The starting design is a nanobody that meets its target, NAD(P)H-hydrate epimerase from a Candidatus Woesearchaeota archaeon, mostly through CDR3, with CDR2 and a little of CDR1 alongside.

Target sequence: MIPYVNRRQIAELDRLMVEHFKVSVEMMMEHAGYRIAEFIRKKFPGKKRVLICVGKGNNGGDGISAARHLRNFGYEPVLFLMSPDLTREGLSHLEIARILKVPELTSVEMLKHEIRKADVIIDCLIGYNLKGAPRKDFVGVIKLINQSSKPIVACDVPSGIDTDKGAVHDTYVKATHIIFLSLPKIGCKDFPAEKFVADIGVPKELYSKIGVKPANYFRKSAIIKI

Starting nanobody: EVQLVESGGGLVQPGGSLRLSCAASGVTSSDNLMGWFRQAPGKGREFVATHLIYVGSTRTNYADSVKGRFTISRDNAGNSVYLQMNSLRAEDTAVYYCLFVPPSSSRSGGSLNYWGQGTQVTVSS

The two are predicted to dock like this:
């Protein structure tokens, strides 16, 4: 069975991917975006209107990448951007989405309107390395999507959840589904959602370097339910 | 550690031109984004132009308000970015800030965006 990992292990996985194995964050973001879109297609085949809530970090970039792939699958993605101030990788994927004229929203009033229209919401606000509570600007957005009664898919860790300790803060996304990228995070083990893990191309040789038993965890499927 | 030094600001008449320069030191990767934001008195920082180098190619992006008047470019080494500003207008008056965004070292998000100290551009008749 694919093991749960702590923050230190997943951070080291990311460092090794870039520094040792030379798989850039942008390469992983493209792969993660495809896996997120593939999950939506398999889990929500009739749910065409997809609202993607994009934070400032690379978790947000994964969502932007997913929008392009969802569009190719015949979905209607819309991006809510917390800020234009994204990572380099996020900006690279955003330029592509803009060429394809994927709709963007930046105001909370437009967000409220789009939440009502959405069939599925994807949470790409805050990734696995959150320490402490979400910043104030994220709190309002988290509360709005929690009030929606829509399916909420967390991209990796539900925003506001501590990777090691779980729901130890006031505000976090109450995801209905979690799609972990590469390895499941221990702070989410008891989170009340359907949980899945997506392959993003981690070499088998990496696992032993972070204290994980090497195995072909994704031999039968690129997305596994846990 | 990345440090940015802007230059080239000043006072210019409407319709005139200025060229802003930003030199980055401490840069270790050619795959990065550099660009310009500006801040007028009493307003927030707004996007002007970016120049992205990614996998051996380049992409530029401009705010609608400056398209056709401003051109962003880089030196051959890629460590300096320039903003050629033509047909300047009073509304271009602002402090112009250089931005440098390195590639992420991990998926954990939140890269450090590096900002310069700013250079004043004043367009006045």
């Amino acid at each position: 069975m694919i093991p749960y990992v702590n923050r230190r292990q997943i951070a080291e996985l990311d460092r090794l991917m870039v520094e040792h194995f030379k798989v850039s964050v942008e390469m992983m973001m493209e792969h993660a975006g495809y896996r997120i879109a593939e999950f939506i297609r398999k889990k929500f085949p009739g749910k065409k209107r997809v609202l993607i809530c994009v934070g400032k970090g690379n978790n947000g970039g994964d969502g932007i990448s997913a929008a392009r792939h969802l569009r190719n699958f015949g979905y209607e993605p819309v991006l809510f951007l917390m800020s234009p101030d994204l990572t380099r990788e996020g900006l690279s994927h955003l330029e592509i989405a803009r060429i394809l004229k994927v709709p963007e929203l930046t105001s909370v009033e437009m967000l409220k309107h789009e939440i009502r229209k959405a069939d599925v919401i994807i949470d790409c606000l805050i990734g696995y390395n959150l320490k402490g509570a979400p910043r104030k600007d994220f709190v309002g957005v988290i509360k709005l999507i929690n009030q929606s009664s829509k399916p909420i898919v967390a991209c990796d860790v539900p925003s506001g959840i501590d990777t090691d300790k779980g729901a130890v803060h006031d505000t976090y996304v109450k995801a209905t589904h979690i799609i972990f990228l590469s390895l499941p995070k221990i702070g989410c083990k008891d989170f009340p959602a359907e949980k899945f893990v997506a392959d993003i191309g981690v070499p088998k040789e990496l696992y032993s370097k972070i204290g994980v038993k090497p195995a072909n965890y994704f031999r039968k499927s690129a997305i596994i339910k846990i | 550690e990345v440090q940015l030094v802007e230059s080239g600001g000043g006072l210019v008449q409407p319709g005139g031109s200025l060229r802003l320069s930003c030199a980055a030191s401490g840069v270790t990767s050619s795959d990065n984004l550099m660009g310009w934001f500006r801040q007028a008195p009493g307003k927030g920082r707004e996007f002007v132009a970016t120049h992205l180098i990614y996998v051996g190619s380049t992409r530029t992006n401009y705010a609608d308000s400056v398209k056709g008047r401003f051109t962003i470019s880089r030196d051959n080494a890629g460590n300096s970015v320039y903003l050629q500003m033509n047909s300047l207008r009073a509304e271009d008056t602002a402090v112009y800030y250089c931005l440098f965004v390195p590639p992420s070292s991990s998926r954990s998000g939140g890269s450090l965006n590096y900002w310069g100290q700013g250079t004043q551009v004043t367009v006045s008749s």

Numbering is sequential along each chain, not an antibody scheme. In CDR3, Arg107 reaches target Asp14, Met28 and Ile200, while Ser104 hydrogen bonds to target Asn58 and Glu89. Binder Leu52, Val101 and Pro103 gather around target Arg88. All structures and effects here are computed, with each outcome decided by a predicted interface score and not by an experiment.

The first candidate combines R59K and P102D. Binder Arg59 forms a salt bridge with target Glu95 and hydrogen bonds to Ser92, while Pro102 only grazes target Arg88. Predicted binding is much weaker, so the start remains the working design. The complex is too uncertain for new contacts to be read. Lysine keeps the charge but loses arginine's hydrogen-bonding geometry, and removing proline may loosen CDR3; either could be responsible.

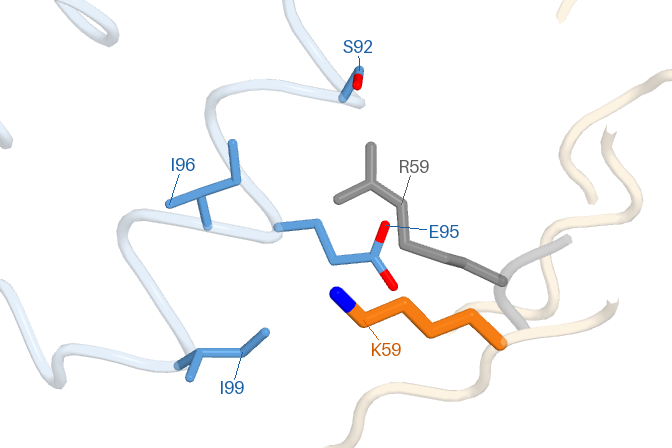
R59K near target Ser92 and Glu95, with the old side chain gray, the new one orange and target residues blue. Here and below, any dashes link polar atoms that lie close in one sampled model; only those that persist from model to model count as bonds in the text.

Next come V101R, S105T and G109A, all in CDR3. Val101 rests against target Arg88, Ser105 brushes target Val18 and Val25, and Gly109 just reaches target Asn58. This candidate scores far above the start, and all three changes enter the working design. Arg101 makes a salt bridge with target Asp85 and a hydrogen bond to the backbone of Leu86, whereas Thr105 stays peripheral and Ala109 has no consistent partner. Binder Leu33, Phe37 and Phe47 also gain packing against target Arg88, Asp85 and Pro84, respectively. Pairing a positive charge with the acidic loop residue plausibly draws the framework in, although no change is tested alone.

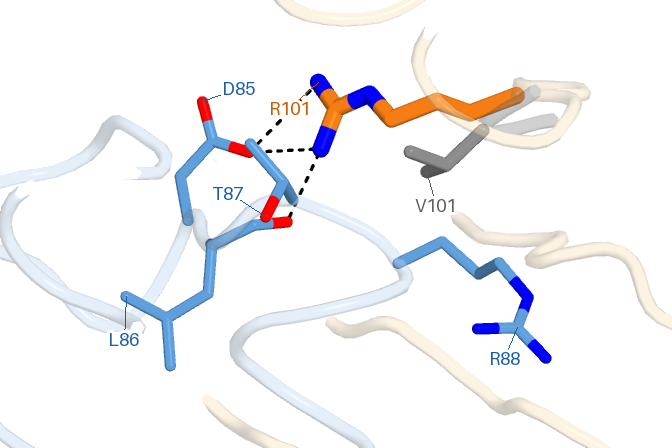
V101R beside target Asp85, Leu86, Thr87 and Arg88.

D31E and S104R alter two polar positions. The backbone of binder Asp31 hydrogen bonds to target Arg88, and Ser104 sits against target Val25 while bonding to Asn58 and Glu89. The pair is predicted to diminish binding sharply and is dropped. No reliable binding mode emerges. Arginine may be too large for the space serine occupies, though the glutamate could contribute.

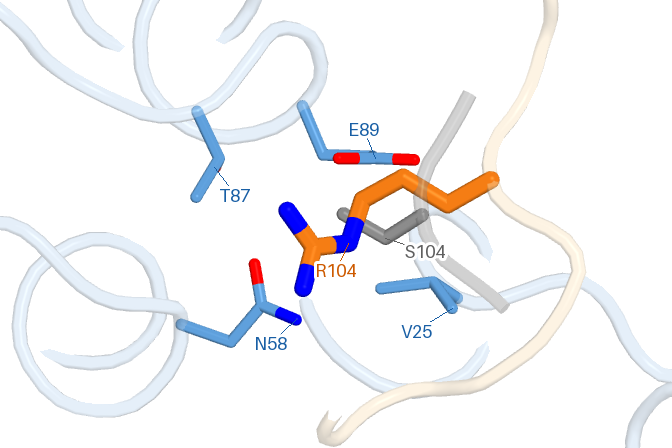
S104R with target Val25, Asn58, Thr87 and Glu89.

Another candidate pairs D31Y with S108G. Binder Asp31 has its backbone bond to target Arg88, while Ser108 lies against target Tyr128 and Asn129 and hydrogen bonds to the tyrosine. Predicted binding is stronger, and both changes are carried forward. Tyr31 keeps the same backbone bond, and Gly108 now bonds through its backbone to target Asp14, Tyr128 and Asn129. Having no side chain probably lets the loop settle closer to these polar groups, but a contribution from Tyr31 cannot be excluded.

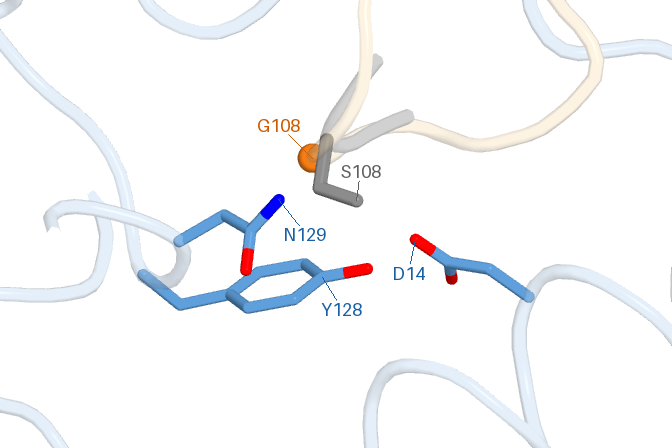
S108G among target Asp14, Tyr128 and Asn129.

Y54L and R107H are then applied together. Binder Tyr54 packs and hydrogen bonds with target Glu26. Arg107 forms a salt bridge with target Asp14, lies along Met28 and Ile200, and bonds to Ser182 and the backbone of Leu181. By the score, the result is far inferior to the working design. Leu54 contacts target Ser92 instead of Glu26. His107 still touches target Asp14 and Met28 and finds Asn58 and Asp62, but the salt bridge and the contacts with Leu181, Ser182 and Ile200 are gone. The packing gained earlier by binder Leu33, Phe37 and Phe47 also disappears. Histidine likely lacks the necessary reach and charge, and leucine has no hydroxyl to offer the glutamate.

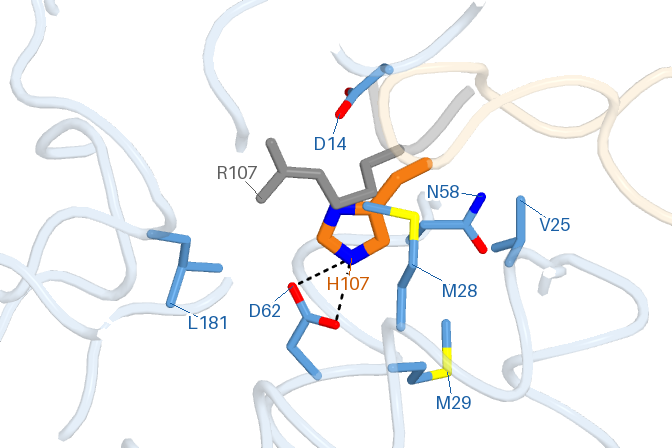
R107H with target Asp14, Met28, Asn58, Asp62 and Leu181.

S106T and R107K are both chemically conservative. Binder Ser106 skims target Asp14, Val25, Asn58 and Tyr128, and Arg107 holds the network just described. The candidate scores far below the working design. Thr106 packs against target Asp14 and Arg15, while Lys107 takes its salt bridge to target Asp62 and gives up Leu181, Ser182 and Ile200. Some contacts appear elsewhere, but the same packing by binder Leu33, Phe37 and Phe47 is lost. With the caveat that two residues change, positive charge alone seems insufficient: arginine's flat, forked end can bridge partners that lysine cannot hold at once.

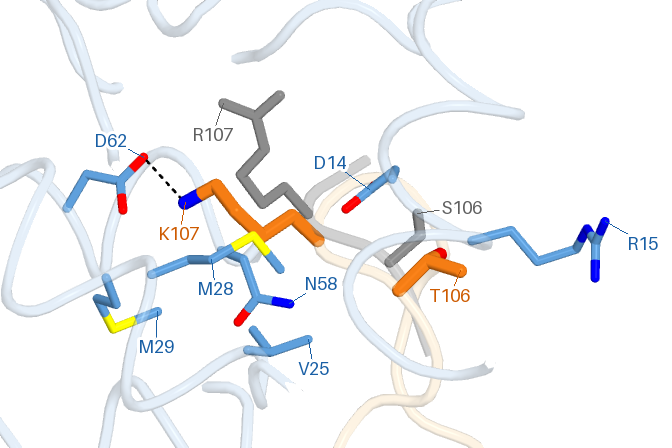
R107K and S106T near target Asp14, Arg15, Met28 and Asp62.

R101S, P103L and T105Y make up the next candidate. Binder Arg101 holds target Asp85 and Leu86, Pro103 leans on target Arg88, and Thr105 lightly meets target Asp14, Arg15, Val18 and Val25. The set is predicted to be very harmful and is discarded. The nanobody has no dependable placement, so the cause remains open: serine cannot make the salt bridge, leucine removes proline's rigidity, and tyrosine adds bulk.

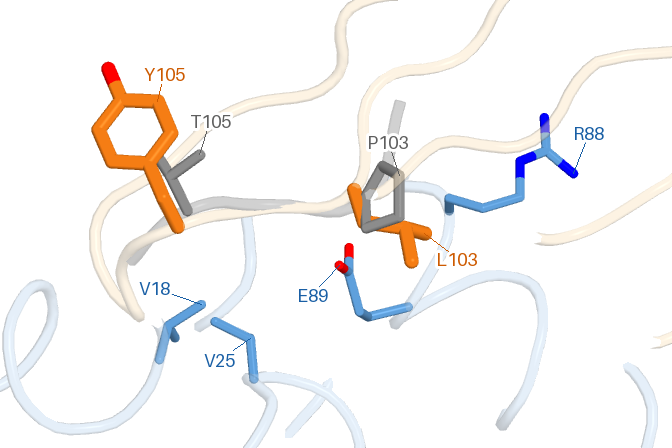
T105Y and P103L with target Val18, Val25, Arg88 and Glu89.

L52Q comes with G108S, a return to the original serine. Binder Leu52 packs against target Arg88 and Ser92, and Gly108 makes backbone bonds to target Asp14, Tyr128 and Asn129. Predicted binding is far weaker, and neither change is kept. Gln52 trades its packing for a bond to the backbone of target Arg88. Ser108 touches target Tyr128 and Asn129 without glycine's backbone bonds. Binder Ala109 and Ser111 gain hydrogen bonds, but Leu33, Phe37 and Phe47 lose packing. This fits a preference for glycine at 108, though serine was workable earlier, so glutamine may share the cost.

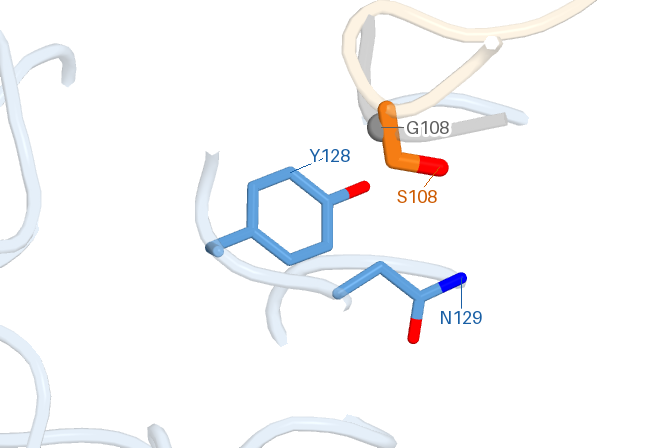
G108S next to target Tyr128 and Asn129.

In T58F with S104R, binder Thr58 hardly reaches target Glu95, while Ser104 is tucked among target Val25, Asn58 and Glu89. Together the changes are predicted to diminish binding greatly, and the working design stands. The modelled arrangement is too doubtful to interpret. Arg104 has now fared badly with different companions, which strengthens the suspicion of crowding.

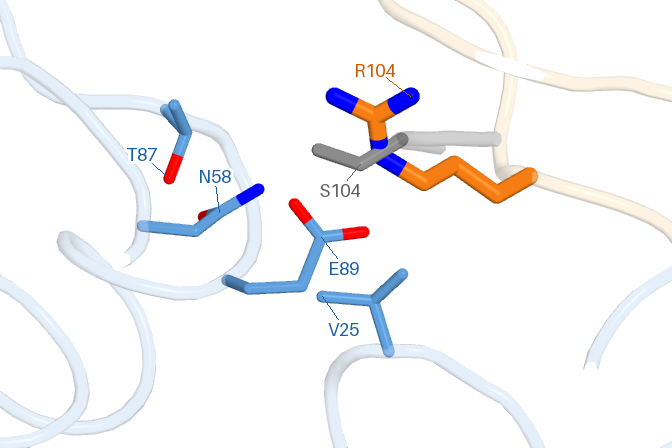
S104R laid onto the working design's pose, near target Val25, Asn58 and Glu89.

Y31P and T50V lie outside CDR3. Binder Tyr31 bonds through its backbone to target Arg88, and Thr50 has a glancing contact with target Leu91. This candidate scores below the working design and is set aside. Pro31 loses the backbone bond, while Val50 remains marginal. Binder Tyr54 also loses its hydrogen bond to target Glu26, although Arg59 gains one to target Ser92. Both aspartate and tyrosine support the bond at position 31, so proline's constrained backbone is a plausible cause.

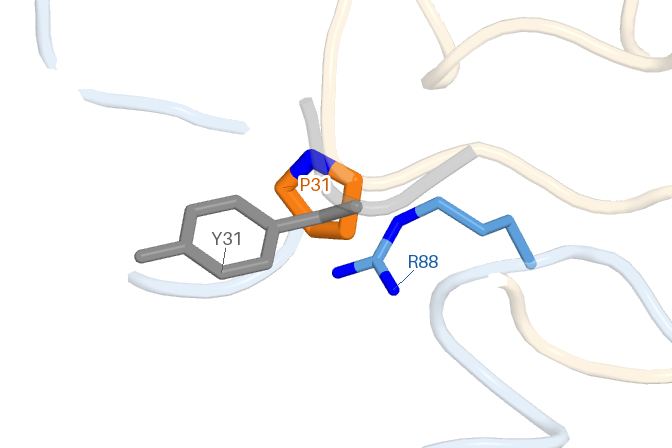
Y31P beside target Arg88.

L52G and R107V follow. Binder Leu52 covers target Arg88 and Ser92, and Arg107 links target Asp14 with Leu181 and Ser182. The pair is greatly inferior by the score and is not retained. No trustworthy complex is available to inspect, but glycine has no side chain to pack, and valine cannot reproduce arginine's length or polar bonds.

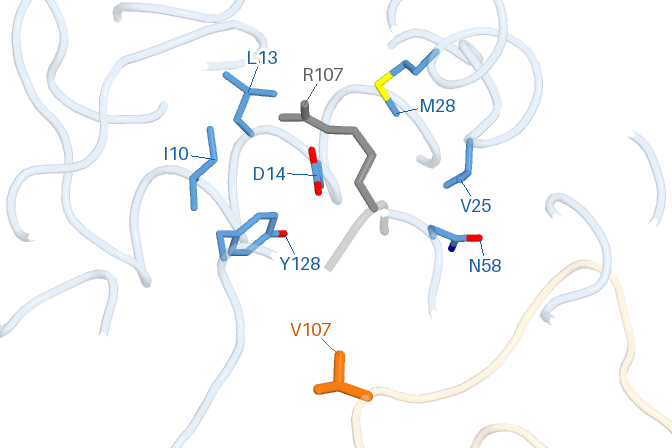
R107V laid onto the working design's pose, with target Ile10, Leu13, Asp14 and Met28.

Y31S and S104H revisit binder Tyr31, with its backbone bond to target Arg88, and Ser104, bonded to target Asn58 and Glu89. Predicted binding is much weaker, leaving the working design in place. The interface is not resolved with any confidence. Serine could in principle keep a backbone bond at 31, so another oversized residue at 104 seems the likelier explanation.

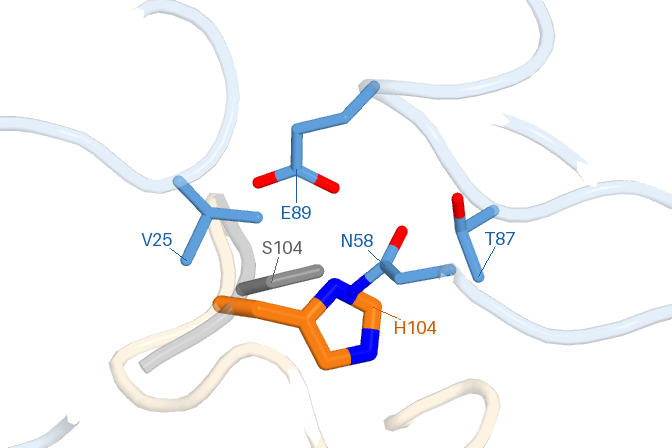
S104H among target Val25, Asn58, Thr87 and Glu89.

L52Y, P103I and G108P span CDR2 and CDR3. Binder Leu52 and Pro103 both contact target Arg88, while the Gly108 backbone engages target Asp14, Tyr128 and Asn129. The combination is predicted to be severely harmful and is rejected. Its docking is uncertain. Proline lacks a backbone NH and cannot adopt many of glycine's conformations, and the larger residues at 52 and 103 may also disturb the fit.

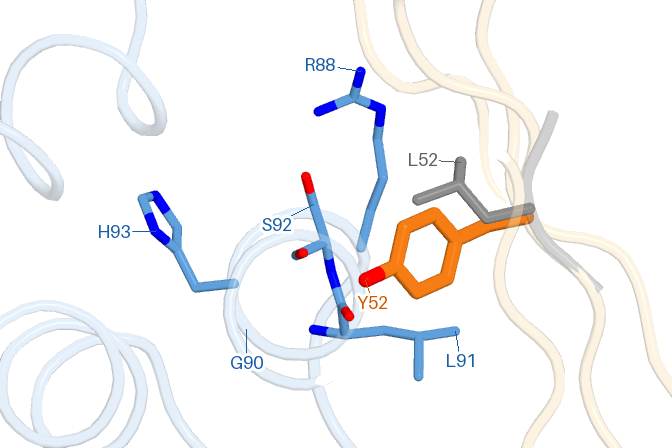
L52Y laid onto the working design's pose, near target Arg88, Leu91 and Ser92.

R59H and R107L each replace a binder arginine. Arg59 now lies against target Leu91 and Glu95, and Arg107 combines its salt bridge to target Asp14 with packing against Met28 and Ile200. The candidate scores far below the working design and is dropped. No convincing placement is found. Leucine offers hydrocarbon but no polar bonds, which may explain the loss, though histidine's share is unknown.

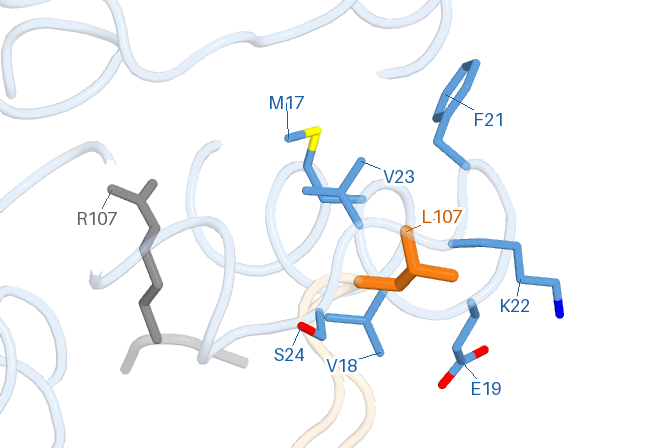
R107L laid onto the working design's pose, with target Met17, Val18, Phe21 and Val23.

The best design overall carries D31Y, V101R, S105T, S108G and G109A. It scores far above the start, and its predicted interface is moderately confident.

Final nanobody: EVQLVESGGGLVQPGGSLRLSCAASGVTSSYNLMGWFRQAPGKGREFVATHLIYVGSTRTNYADSVKGRFTISRDNAGNSVYLQMNSLRAEDTAVYYCLFRPPSTSRGAGSLNYWGQGTQVTVSS

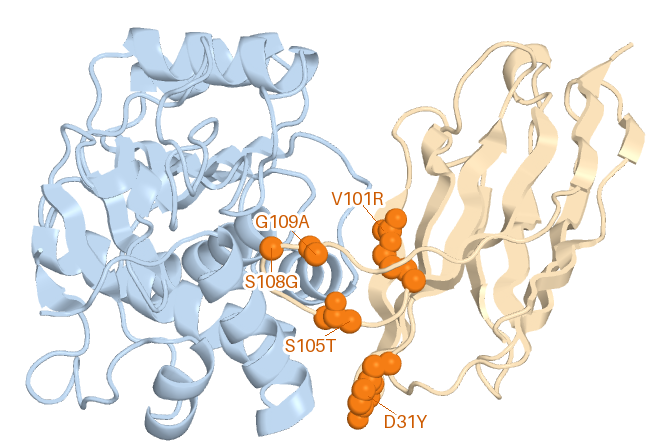
The final complex, with the target pale blue, the binder pale orange and side chains that differ from the start as orange spheres.

The predictions favor a binder with arginine at 107, long enough to join target Asp14 to Leu181 and Ser182 despite the nearby positive Lys185, and arginine at 101 to pair with target Asp85. In the same loop they favor small residues: serine at 104 for target Asn58 and Glu89, and glycine at 108 for backbone bonding to target Asp14, Tyr128 and Asn129.

Around target Arg88, the preferred arrangement is nonpolar packing from binder Leu33, Leu52 and Pro103, plus a backbone bond from position 31. Binder Tyr54 meets target Glu26, Arg59 lies by target Glu95, and framework Phe37 and Phe47 cover the target loop at Pro84 and Asp85. Because changes always come in groups, these preferences are inferences. Within that limit, the predictions argue against bulk at 104, proline at 31 or 108, replacing Leu52 or Arg59, and exchanging Arg107 even for lysine.